Interviewer: The site on this selenoprotein W-related protein from Halobacteriales is largely helical, with aromatic and aliphatic side chains lying among charged ones. How does an antibody Fv cover the greasy parts while giving the charges suitable partners?

The target sequence is: MPRVNIEYCAPCRLAGEATETRRVLADWLGQRHDLNVSCSPSSEELFCVSVDGDRVWCTDPDDRIDPFEAVAAVRSQLA

The starting design is: VH: QVQLVQSGAEVKKPGASVKVSCKAFGYTFTKYYIHWVRQAPGQGLEWVGWINADTGKTNYAQKFQGRVTMTRDTSISTAYMELSRLRSDDTAVYYCAREDIQYFSLEIWGQGTMVTVSS VL: DIQMTQSPSSVSASVGDRVTIACRASESVYKGLNWYQQRPGKAPQLLIYAASKLESGVPSRFSGSGSGTDFTLTINSLQPEDFATYYCQQNYYGIPTFGGGTKLEIK

Here is the predicted structure of the unmutated complex.
């Protein structure tokens, strides 16, 4: 079972964005795939989504976090 | 070259069932989800459900749950939608459409199959 | 379910006009919003995906904008082939849902 992880800058106050991204991925997973989705706080200034340790989508913490783009990247990796 | 070709128009009586086919050409059938979308005369688009062409897993709109069955035959690259216990308000054009892998948009559409339910 | 509301339901315009069509989501769909064109008697065709990305082969007179709840499709310099019905559709969360459509008619 693939493991999806959302790594986010905790000092940047991005836990809400990580939670929303996890919610959307979990909805997508519940309809389509069996995957494990987790969130990991980080001290690095990043917001990244990885599949089995490979970062498939990253954005600058100062940029708008778009959960839809993160889901698109996970889907492309699993295709 | 990439296309979806659907079976021909059907006329049915209330209470009957209809099975519409959607044959894929020009791509690897099992890599994509197939959606079914219907449109009653003069009305908008209504999502019916999807099927994963690889696994056969389905997801149906709640209003069709228990009346719709989506299947596929990977050996002939064909998806099917069967709707049972037909009633007059099931009269519509039924489309199949292929979902894009990355952005989930309905990129390729079949030509549509008219299903008419009349007594 | 996320409800999609289109406005106007119909619009009359002339060749060469600029037209805007609005779509509103009942909750944020971020950029998970597509636009489809349906000519009379034909299947829908994808125009815009991810709110603003143009599908291959779609003329540049079409553009999409917006994110979150409010979205716009703009057609610059209408051509005869643009007289059709336009649908927005969210594919961000839950089941896909379509707007009610906007019919663009020749004046």
């Amino acid at each position: 079972m693939p493991r999806v992880n959302i790594e986010y800058c905790a000092p940047c106050r991005l836990a809400g964005e990580a939670t929303e991204t996890r919610r959307v991925l979990a909805d997508w997973l519940g309809q389509r795939h069996d995957l494990n989705v987790s969130c990991s706080p980080s001290s690095e200034e990043l917001f990244c989504v990885s599949v089995d340790g490979d970062r498939v989508w990253c954005t600058d913490p100062d940029d708008r976090i778009d959960p839809f783009e993160a889901v698109a990247a996970v889907r492309s990796q699993l295709a | 070259q990439v296309q979806l070709v659907q079976s021909g128009a059907e006329v049915k009586k209330p209470g009957a069932s209809v099975k519409v086919s959607c044959k894929a050409f020009g791509y690897t059938f099992t890599k994509y989800y197939i959606h079914w979308v219907r449109q009653a005369p003069g009305q908008g688009l209504e999502w019916v459900g999807w099927i994963n062409a690889d696994t056969g897993k389905t997801n149906y709109a709640q209003k069709f749950q228990g009346r719709v069955t989506m299947t596929r035959d990977t050996s002939i690259s064909t998806a099917y939608m069967e709707l049972s216990r037909l009633r007059s308000d099931d009269t519509a054009v039924y489309y199949c459409a292929r979902e894009d892998i990355q952005y989930f948009s309905l990129e390729i559409w079949g030509q549509g199959t008219m299903v008419t339910v009349s007594s | 379910d996320i409800q999609m509301t289109q406005s106007p339901s119909s619009v009359s315009a002339s060749v060469g006009d600029r037209v805007t069509i609005a779509c509103r989501a009942s909750e944020s769909v971020y950029k998970g919003l597509n636009w489809y064109q349906q000519r009379p008697g034909k299947a829908p065709q994808l125009l815009i995906y991810a709110a603003s990305k143009l599908e291959s082969g779609v003329p540049s007179r079409f553009s999409g904008s917006g994110s979150g709840t409010d979205f716009t499709l703009t057609i610059n310099s209408l051509q005869p082939e643009d007289f059709a019905t336009y649908y927005c559709q969210q594919n961000y969360y839950g089941i896909p849902t379509f707007g009610g459509g906007t019919k663009l008619e020749i004046k």

Designer: It sets aromatic residues from VH and VL against target Trp28 and Phe68, with polar contacts around them. Numbering runs sequentially along each chain, without an antibody scheme. All structures and binding effects here are computed rather than measured.

Interviewer: With that as the working design, what does VH p.Glu99Met in CDR-H3 do?

Designer: It is predicted to weaken binding greatly. VH Glu99 forms salt bridges with target Arg32 and Arg75. The variant has no reliable pose, but neutral methionine presumably leaves both arginines without their countercharge.

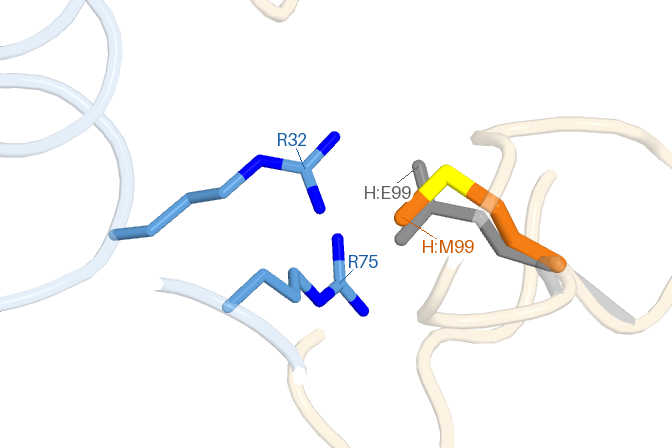
VH p.Glu99Met is overlaid on the earlier pose, with the old side chain gray, the new one orange, and target Arg32 and Arg75 blue. Dashes in these pictures mark polar contacts in a single prediction; the text goes by what most predictions agree on, which may be fewer bonds.

Interviewer: And VH p.Trp50Gln, in CDR-H2?

Designer: The modelled interface deteriorates sharply. The tryptophan rests against target Gln31 and Arg32. Glutamine probably cannot replace that broad surface, though its placement is uncertain.

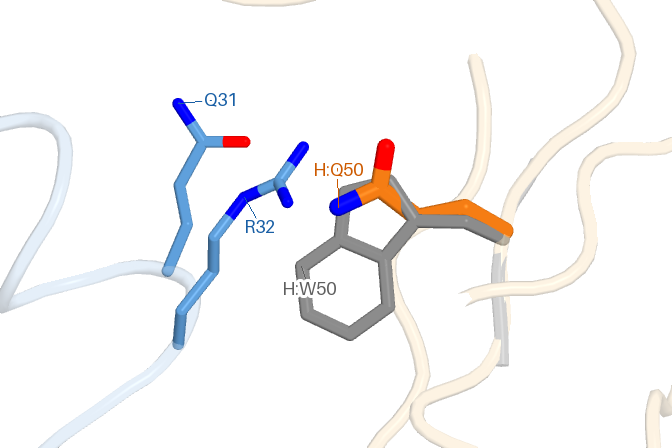
VH p.Trp50Gln is overlaid on the earlier pose beside target Gln31 and Arg32.

Interviewer: What about VH p.Asn59Asp in the same loop?

Designer: This variant is predicted to bind far more weakly. The asparagine hydrogen-bonds to target Gln31. Aspartate has a similar shape but adds charge and loses the amide donor. Either could matter, and no dependable pose settles which.

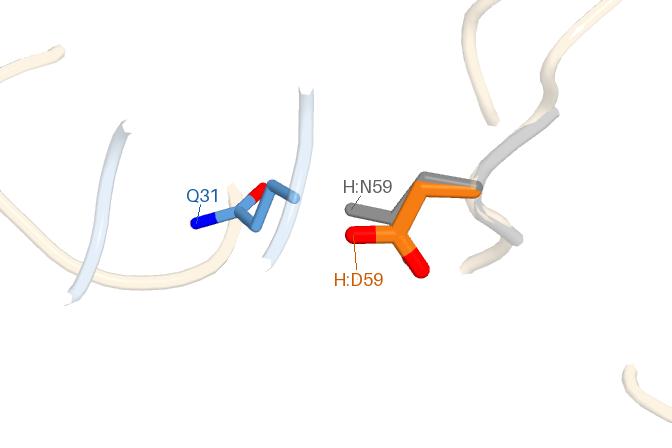
VH p.Asn59Asp is overlaid on the earlier pose beside target Gln31.

Interviewer: How does VL p.Tyr30Lys fare in CDR-L1?

Designer: The modelled interaction gets much weaker. The tyrosine lies against target Glu20 and Pro67. Lysine might seem a natural partner for that glutamate, but no convincing pose emerges, suggesting that a flexible cation cannot stand in for the phenol.

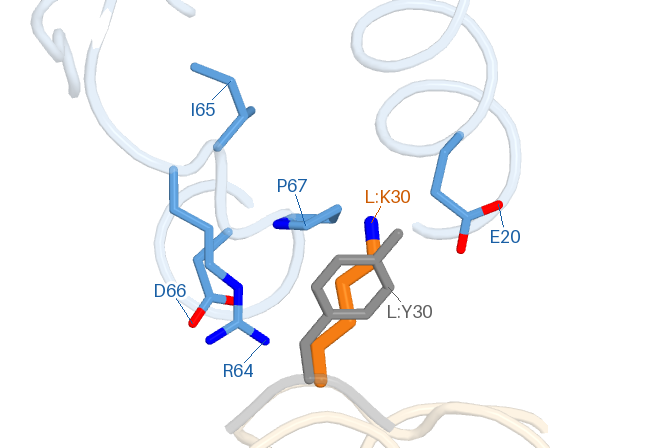
VL p.Tyr30Lys is overlaid on the earlier pose near target Glu20, Asp66 and Pro67.

Interviewer: What happens with VH p.Lys57Arg, in CDR-H2?

Designer: Predicted binding weakens greatly, although the charge is unchanged. The lysine touches target Arg32. A bulkier guanidinium may fit poorly there, but the variant cannot be placed reliably, so the contacts leave this largely unexplained.

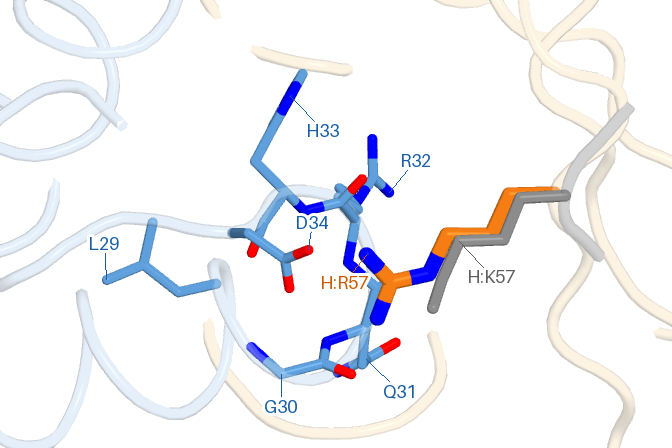
VH p.Lys57Arg is overlaid on the earlier pose near target Gln31, Arg32 and Asp34.

Interviewer: And VH p.Phe104Tyr, in CDR-H3?

Designer: The modelled interface deteriorates. Phenylalanine nestles among target Trp28, Val71 and Arg75. The new pose is uncertain, but I suspect that the added hydroxyl is costly to bury there.

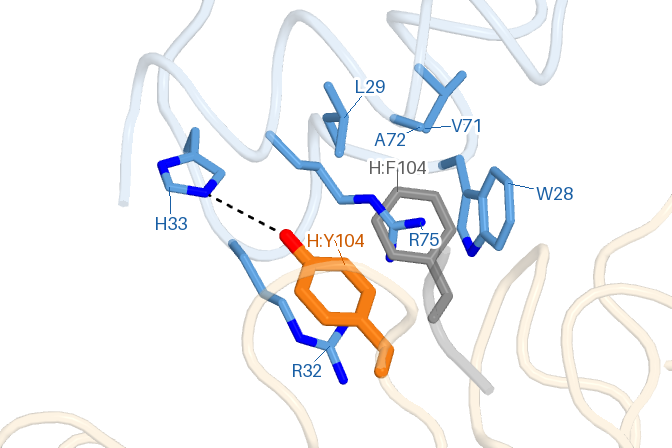
VH p.Phe104Tyr is shown with target Trp28, Val71 and Arg75.

Interviewer: What does VL p.Gly32Phe do in CDR-L1?

Designer: It is predicted to weaken binding severely. The glycine only grazes target Phe68, and the variant finds no trustworthy pose. There may simply be no room for a ring.

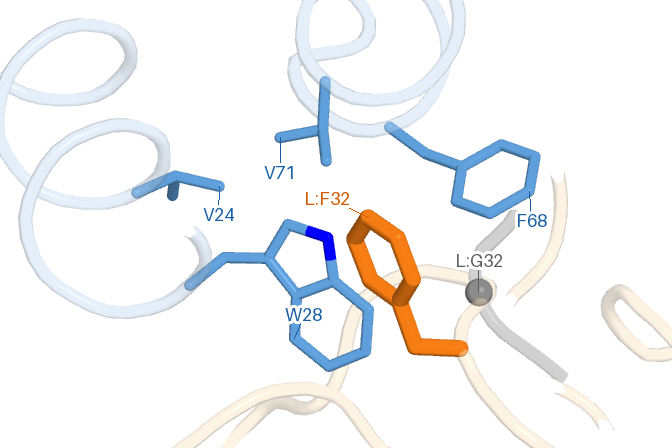
VL p.Gly32Phe is shown with target Val24, Trp28, Phe68 and Val71.

Interviewer: What about VH p.Glu99Phe?

Designer: The modelled interaction gets far weaker, with no settled pose. Rings can stack on arginine, but cannot form glutamate's salt bridges to target Arg32 and Arg75. Together with the methionine variant, this points to a need for negative charge.

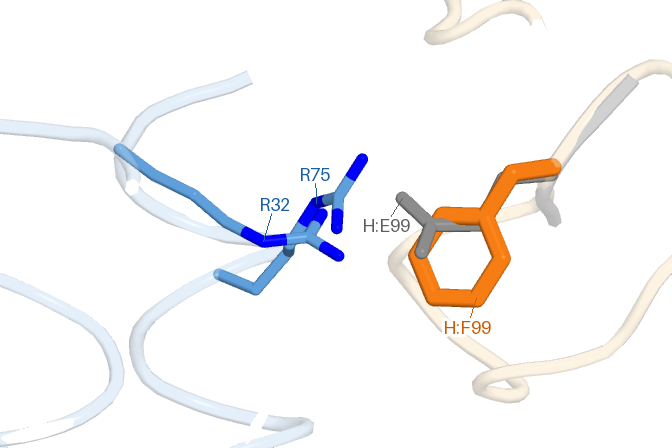
VH p.Glu99Phe is overlaid on the earlier pose beside target Arg32 and Arg75.

Interviewer: And VL p.Tyr93Pro, in CDR-L3?

Designer: This variant is predicted to bind far more tightly and becomes the working design. Tyrosine hydrogen-bonds to target Arg23 and lies against Arg23, Val24 and Asp27. Proline keeps only the Asp27 contact, while VL Lys53 gains a salt bridge to target Glu69. Since proline restricts the backbone, a better loop shape may outweigh the lost contacts.

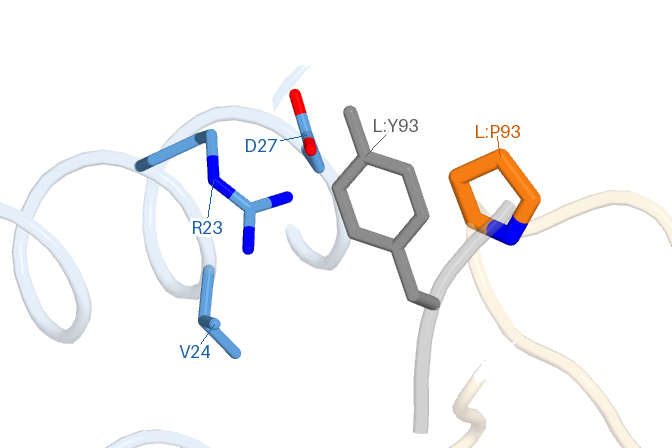
VL p.Tyr93Pro is shown with target Arg23, Val24 and Asp27.

Interviewer: On that background, what does VH p.Lys57Leu do?

Designer: Predicted binding is essentially unchanged, so lysine stays. In the working design it now hydrogen-bonds to the backbone of target Gln31, a residue that leucine merely brushes. That bond seems to add little, perhaps because water competes for it.

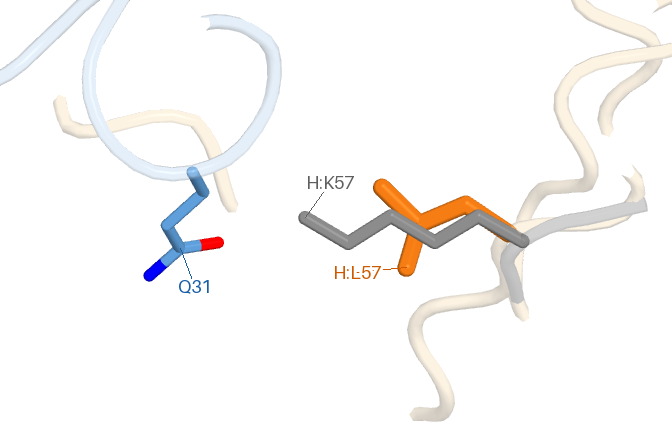
VH p.Lys57Leu is shown with target Gln31.

Interviewer: How about VL p.Tyr30Phe?

Designer: The modelled interaction gets weaker. Both rings contact target Glu20, Val24 and Pro67, but the tyrosine now also hydrogen-bonds to target Glu20 and Arg23. Phenylalanine loses those bonds, which suggests that the hydroxyl matters at this charged patch.

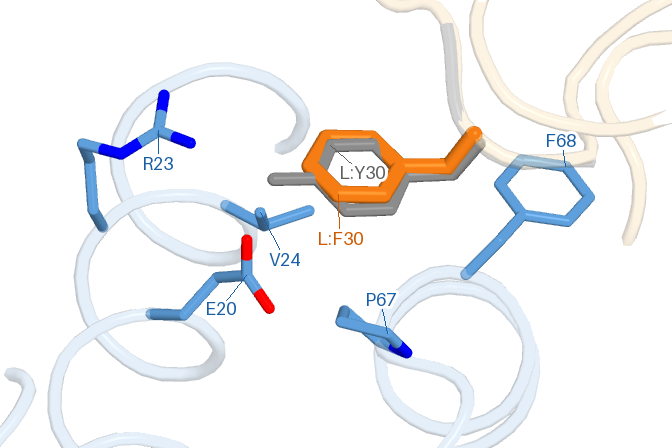
VL p.Tyr30Phe is shown with target Glu20, Arg23, Val24 and Pro67.

Interviewer: What comes of VL p.Gly94Pro, in CDR-L3?

Designer: The modelled interface improves, and the mutation joins the working design. Glycine by now hardly reaches target Gln31, whereas proline hydrogen-bonds to it through its backbone. Target Trp28 gains packing from VL Tyr30 and hydrogen bonds from the backbone and side chain of VL Asn91, although VH Trp50 loses its packing against target Arg32. A stiffer loop plausibly settles VL around the target tryptophan.

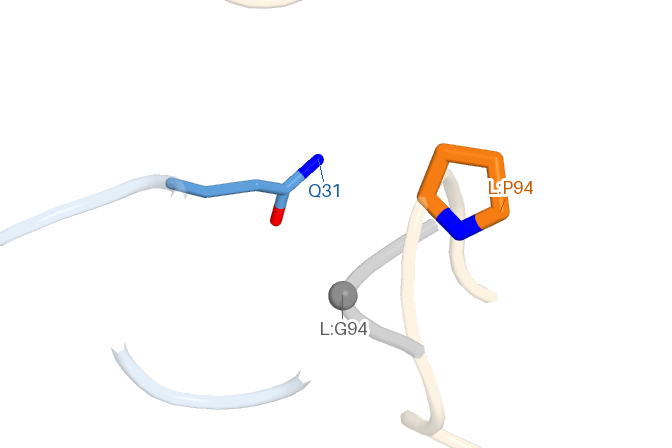
VL p.Gly94Pro is shown beside target Gln31, with the old binder overlaid on the new pose.

Interviewer: And VH p.Trp50His?

Designer: It is predicted to weaken binding. Tryptophan now only skims target Gln31 and Arg32, and histidine makes no lasting contact. VH Lys57 also loses its bond to target Gln31, while target Arg75 loses its salt bridge with VH Glu99 and its hydrogen bond to the VH Asp100 backbone. The large ring may therefore help position other binder residues.

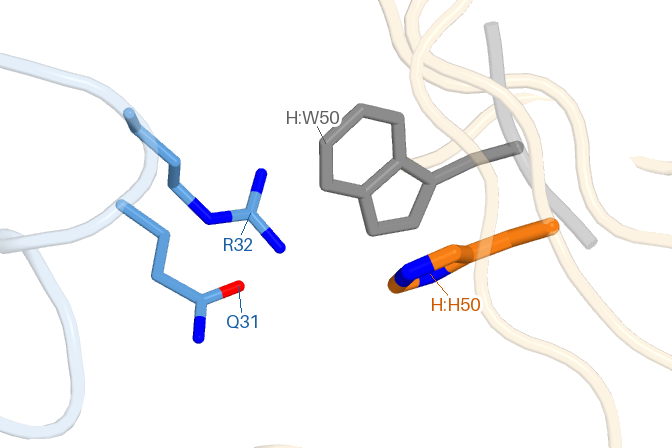
VH p.Trp50His is shown with target Gln31 and Arg32.

Interviewer: What does VL p.Tyr92Phe do in CDR-L3?

Designer: The variant is predicted to bind more weakly. Phenylalanine still meets target Trp28 but gives up tyrosine's hydrogen bond and packing with target Asp27. VL Asn91 also loses a hydrogen bond to target Trp28. The hydroxyl probably helps anchor this loop.

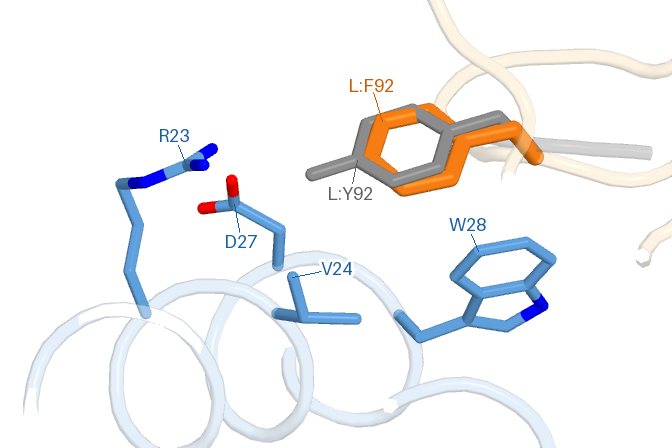
VL p.Tyr92Phe is shown with target Arg23, Val24, Asp27 and Trp28.

Interviewer: What about VL p.Pro94Ala?

Designer: The modelled interface deteriorates. Alanine lacks proline's backbone bond to target Gln31 and only brushes Trp28 and Arg32. Target Trp28 loses a hydrogen bond from VL Asn91 and packing from VL Pro93. VH Asn59 gains a bond to target Gln31 and VH Phe104 reaches target Leu29, apparently without compensating. This fits the idea that proline's constraint matters.

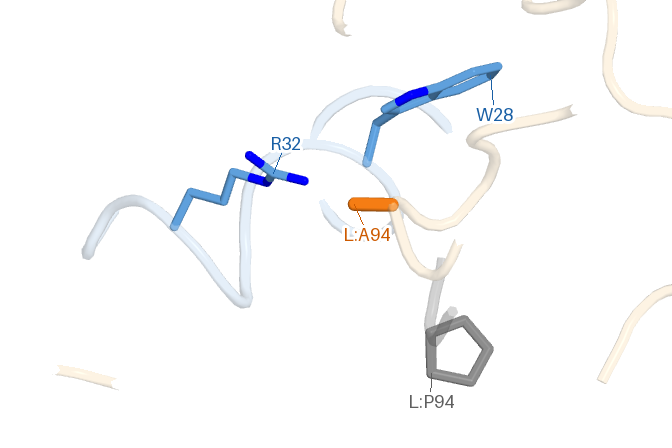
VL p.Pro94Ala is shown beside target Trp28 and Arg32, with the old binder overlaid on the new pose.

Interviewer: And VL p.Pro93Leu?

Designer: The modelled interaction gets much weaker. Proline now sits against target Asp27 and Trp28, while leucine yields no credible pose. As tyrosine also fares worse here, backbone shape seems more important than hydrophobic bulk.

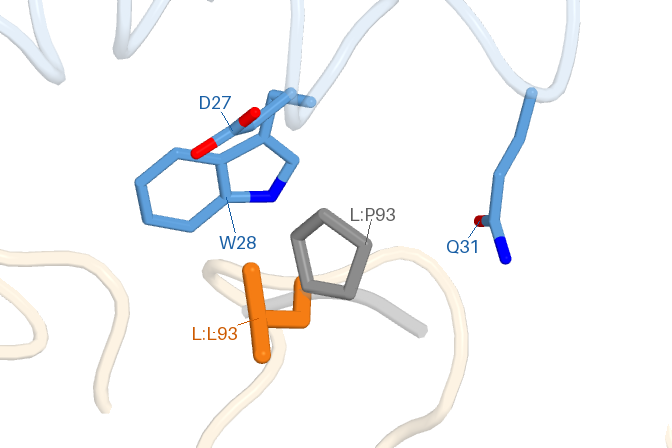
VL p.Pro93Leu is overlaid on the earlier pose near target Asp27, Trp28 and Gln31.

Interviewer: How does VH p.Phe104Pro fare?

Designer: It is predicted to weaken binding drastically. The phenylalanine now contacts target Trp28, Arg32, Phe68, Val71 and Arg75. The variant has no reliable placement, but proline probably leaves that space unfilled and may distort CDR-H3.

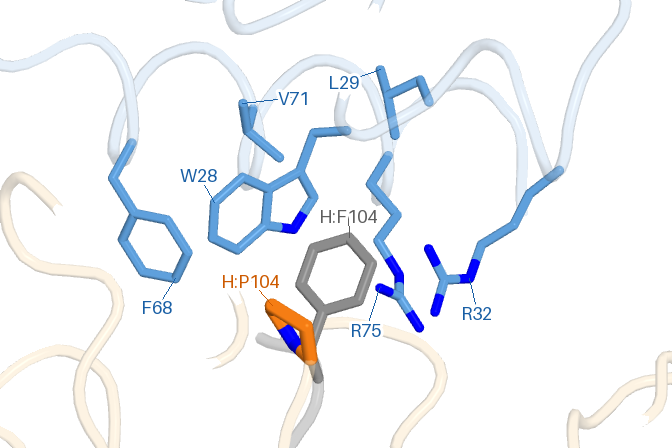
VH p.Phe104Pro is shown with target Trp28, Arg32, Phe68, Val71 and Arg75.

Interviewer: Which design comes out best overall?

Designer: The one carrying VL p.Tyr93Pro and VL p.Gly94Pro. It is predicted to bind far more tightly than the starting design, and its interface is modelled with confidence.

Its sequence is: VH: QVQLVQSGAEVKKPGASVKVSCKAFGYTFTKYYIHWVRQAPGQGLEWVGWINADTGKTNYAQKFQGRVTMTRDTSISTAYMELSRLRSDDTAVYYCAREDIQYFSLEIWGQGTMVTVSS VL: DIQMTQSPSSVSASVGDRVTIACRASESVYKGLNWYQQRPGKAPQLLIYAASKLESGVPSRFSGSGSGTDFTLTINSLQPEDFATYYCQQNYPPIPTFGGGTKLEIK

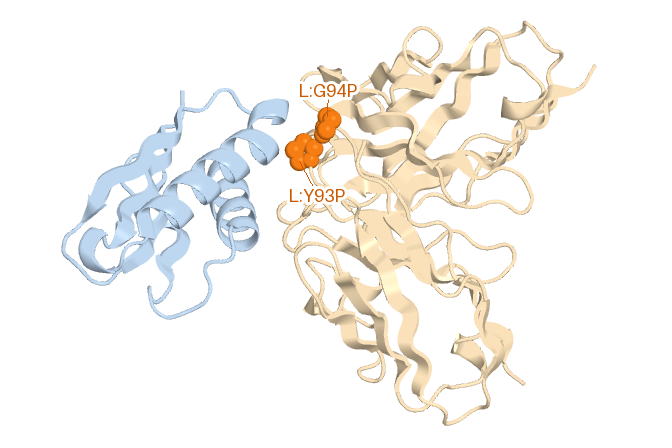
The whole final complex is shown with the target pale blue, the binder pale orange, and side chains that differ from the start as orange spheres.

Interviewer: So what does this target want from a binder?

Designer: In VH, the predictions favor phenylalanine at 104 for the hydrophobic patch around target Trp28, Phe68 and Val71, and glutamate at 99 for target Arg32 and Arg75. They also favor tryptophan at VH 50, apparently as support, and asparagine over aspartate at VH 59.

In VL, they favor tyrosines at 30 and 92, whose rings pack while their hydroxyls reach target Glu20, Arg23 and Asp27. Prolines suit VL 93 and 94, probably by shaping CDR-L3 against target Asp27, Trp28 and Gln31.

They argue against neutralizing VH Glu99, adding a hydroxyl to VH Phe104 or replacing it with proline, removing the hydroxyl from either of those VL tyrosines, and putting a large ring at VL Gly32. At VH 57 they tolerate leucine but disfavor arginine, each on a different background, so preserving charge alone does not make a mutation safe.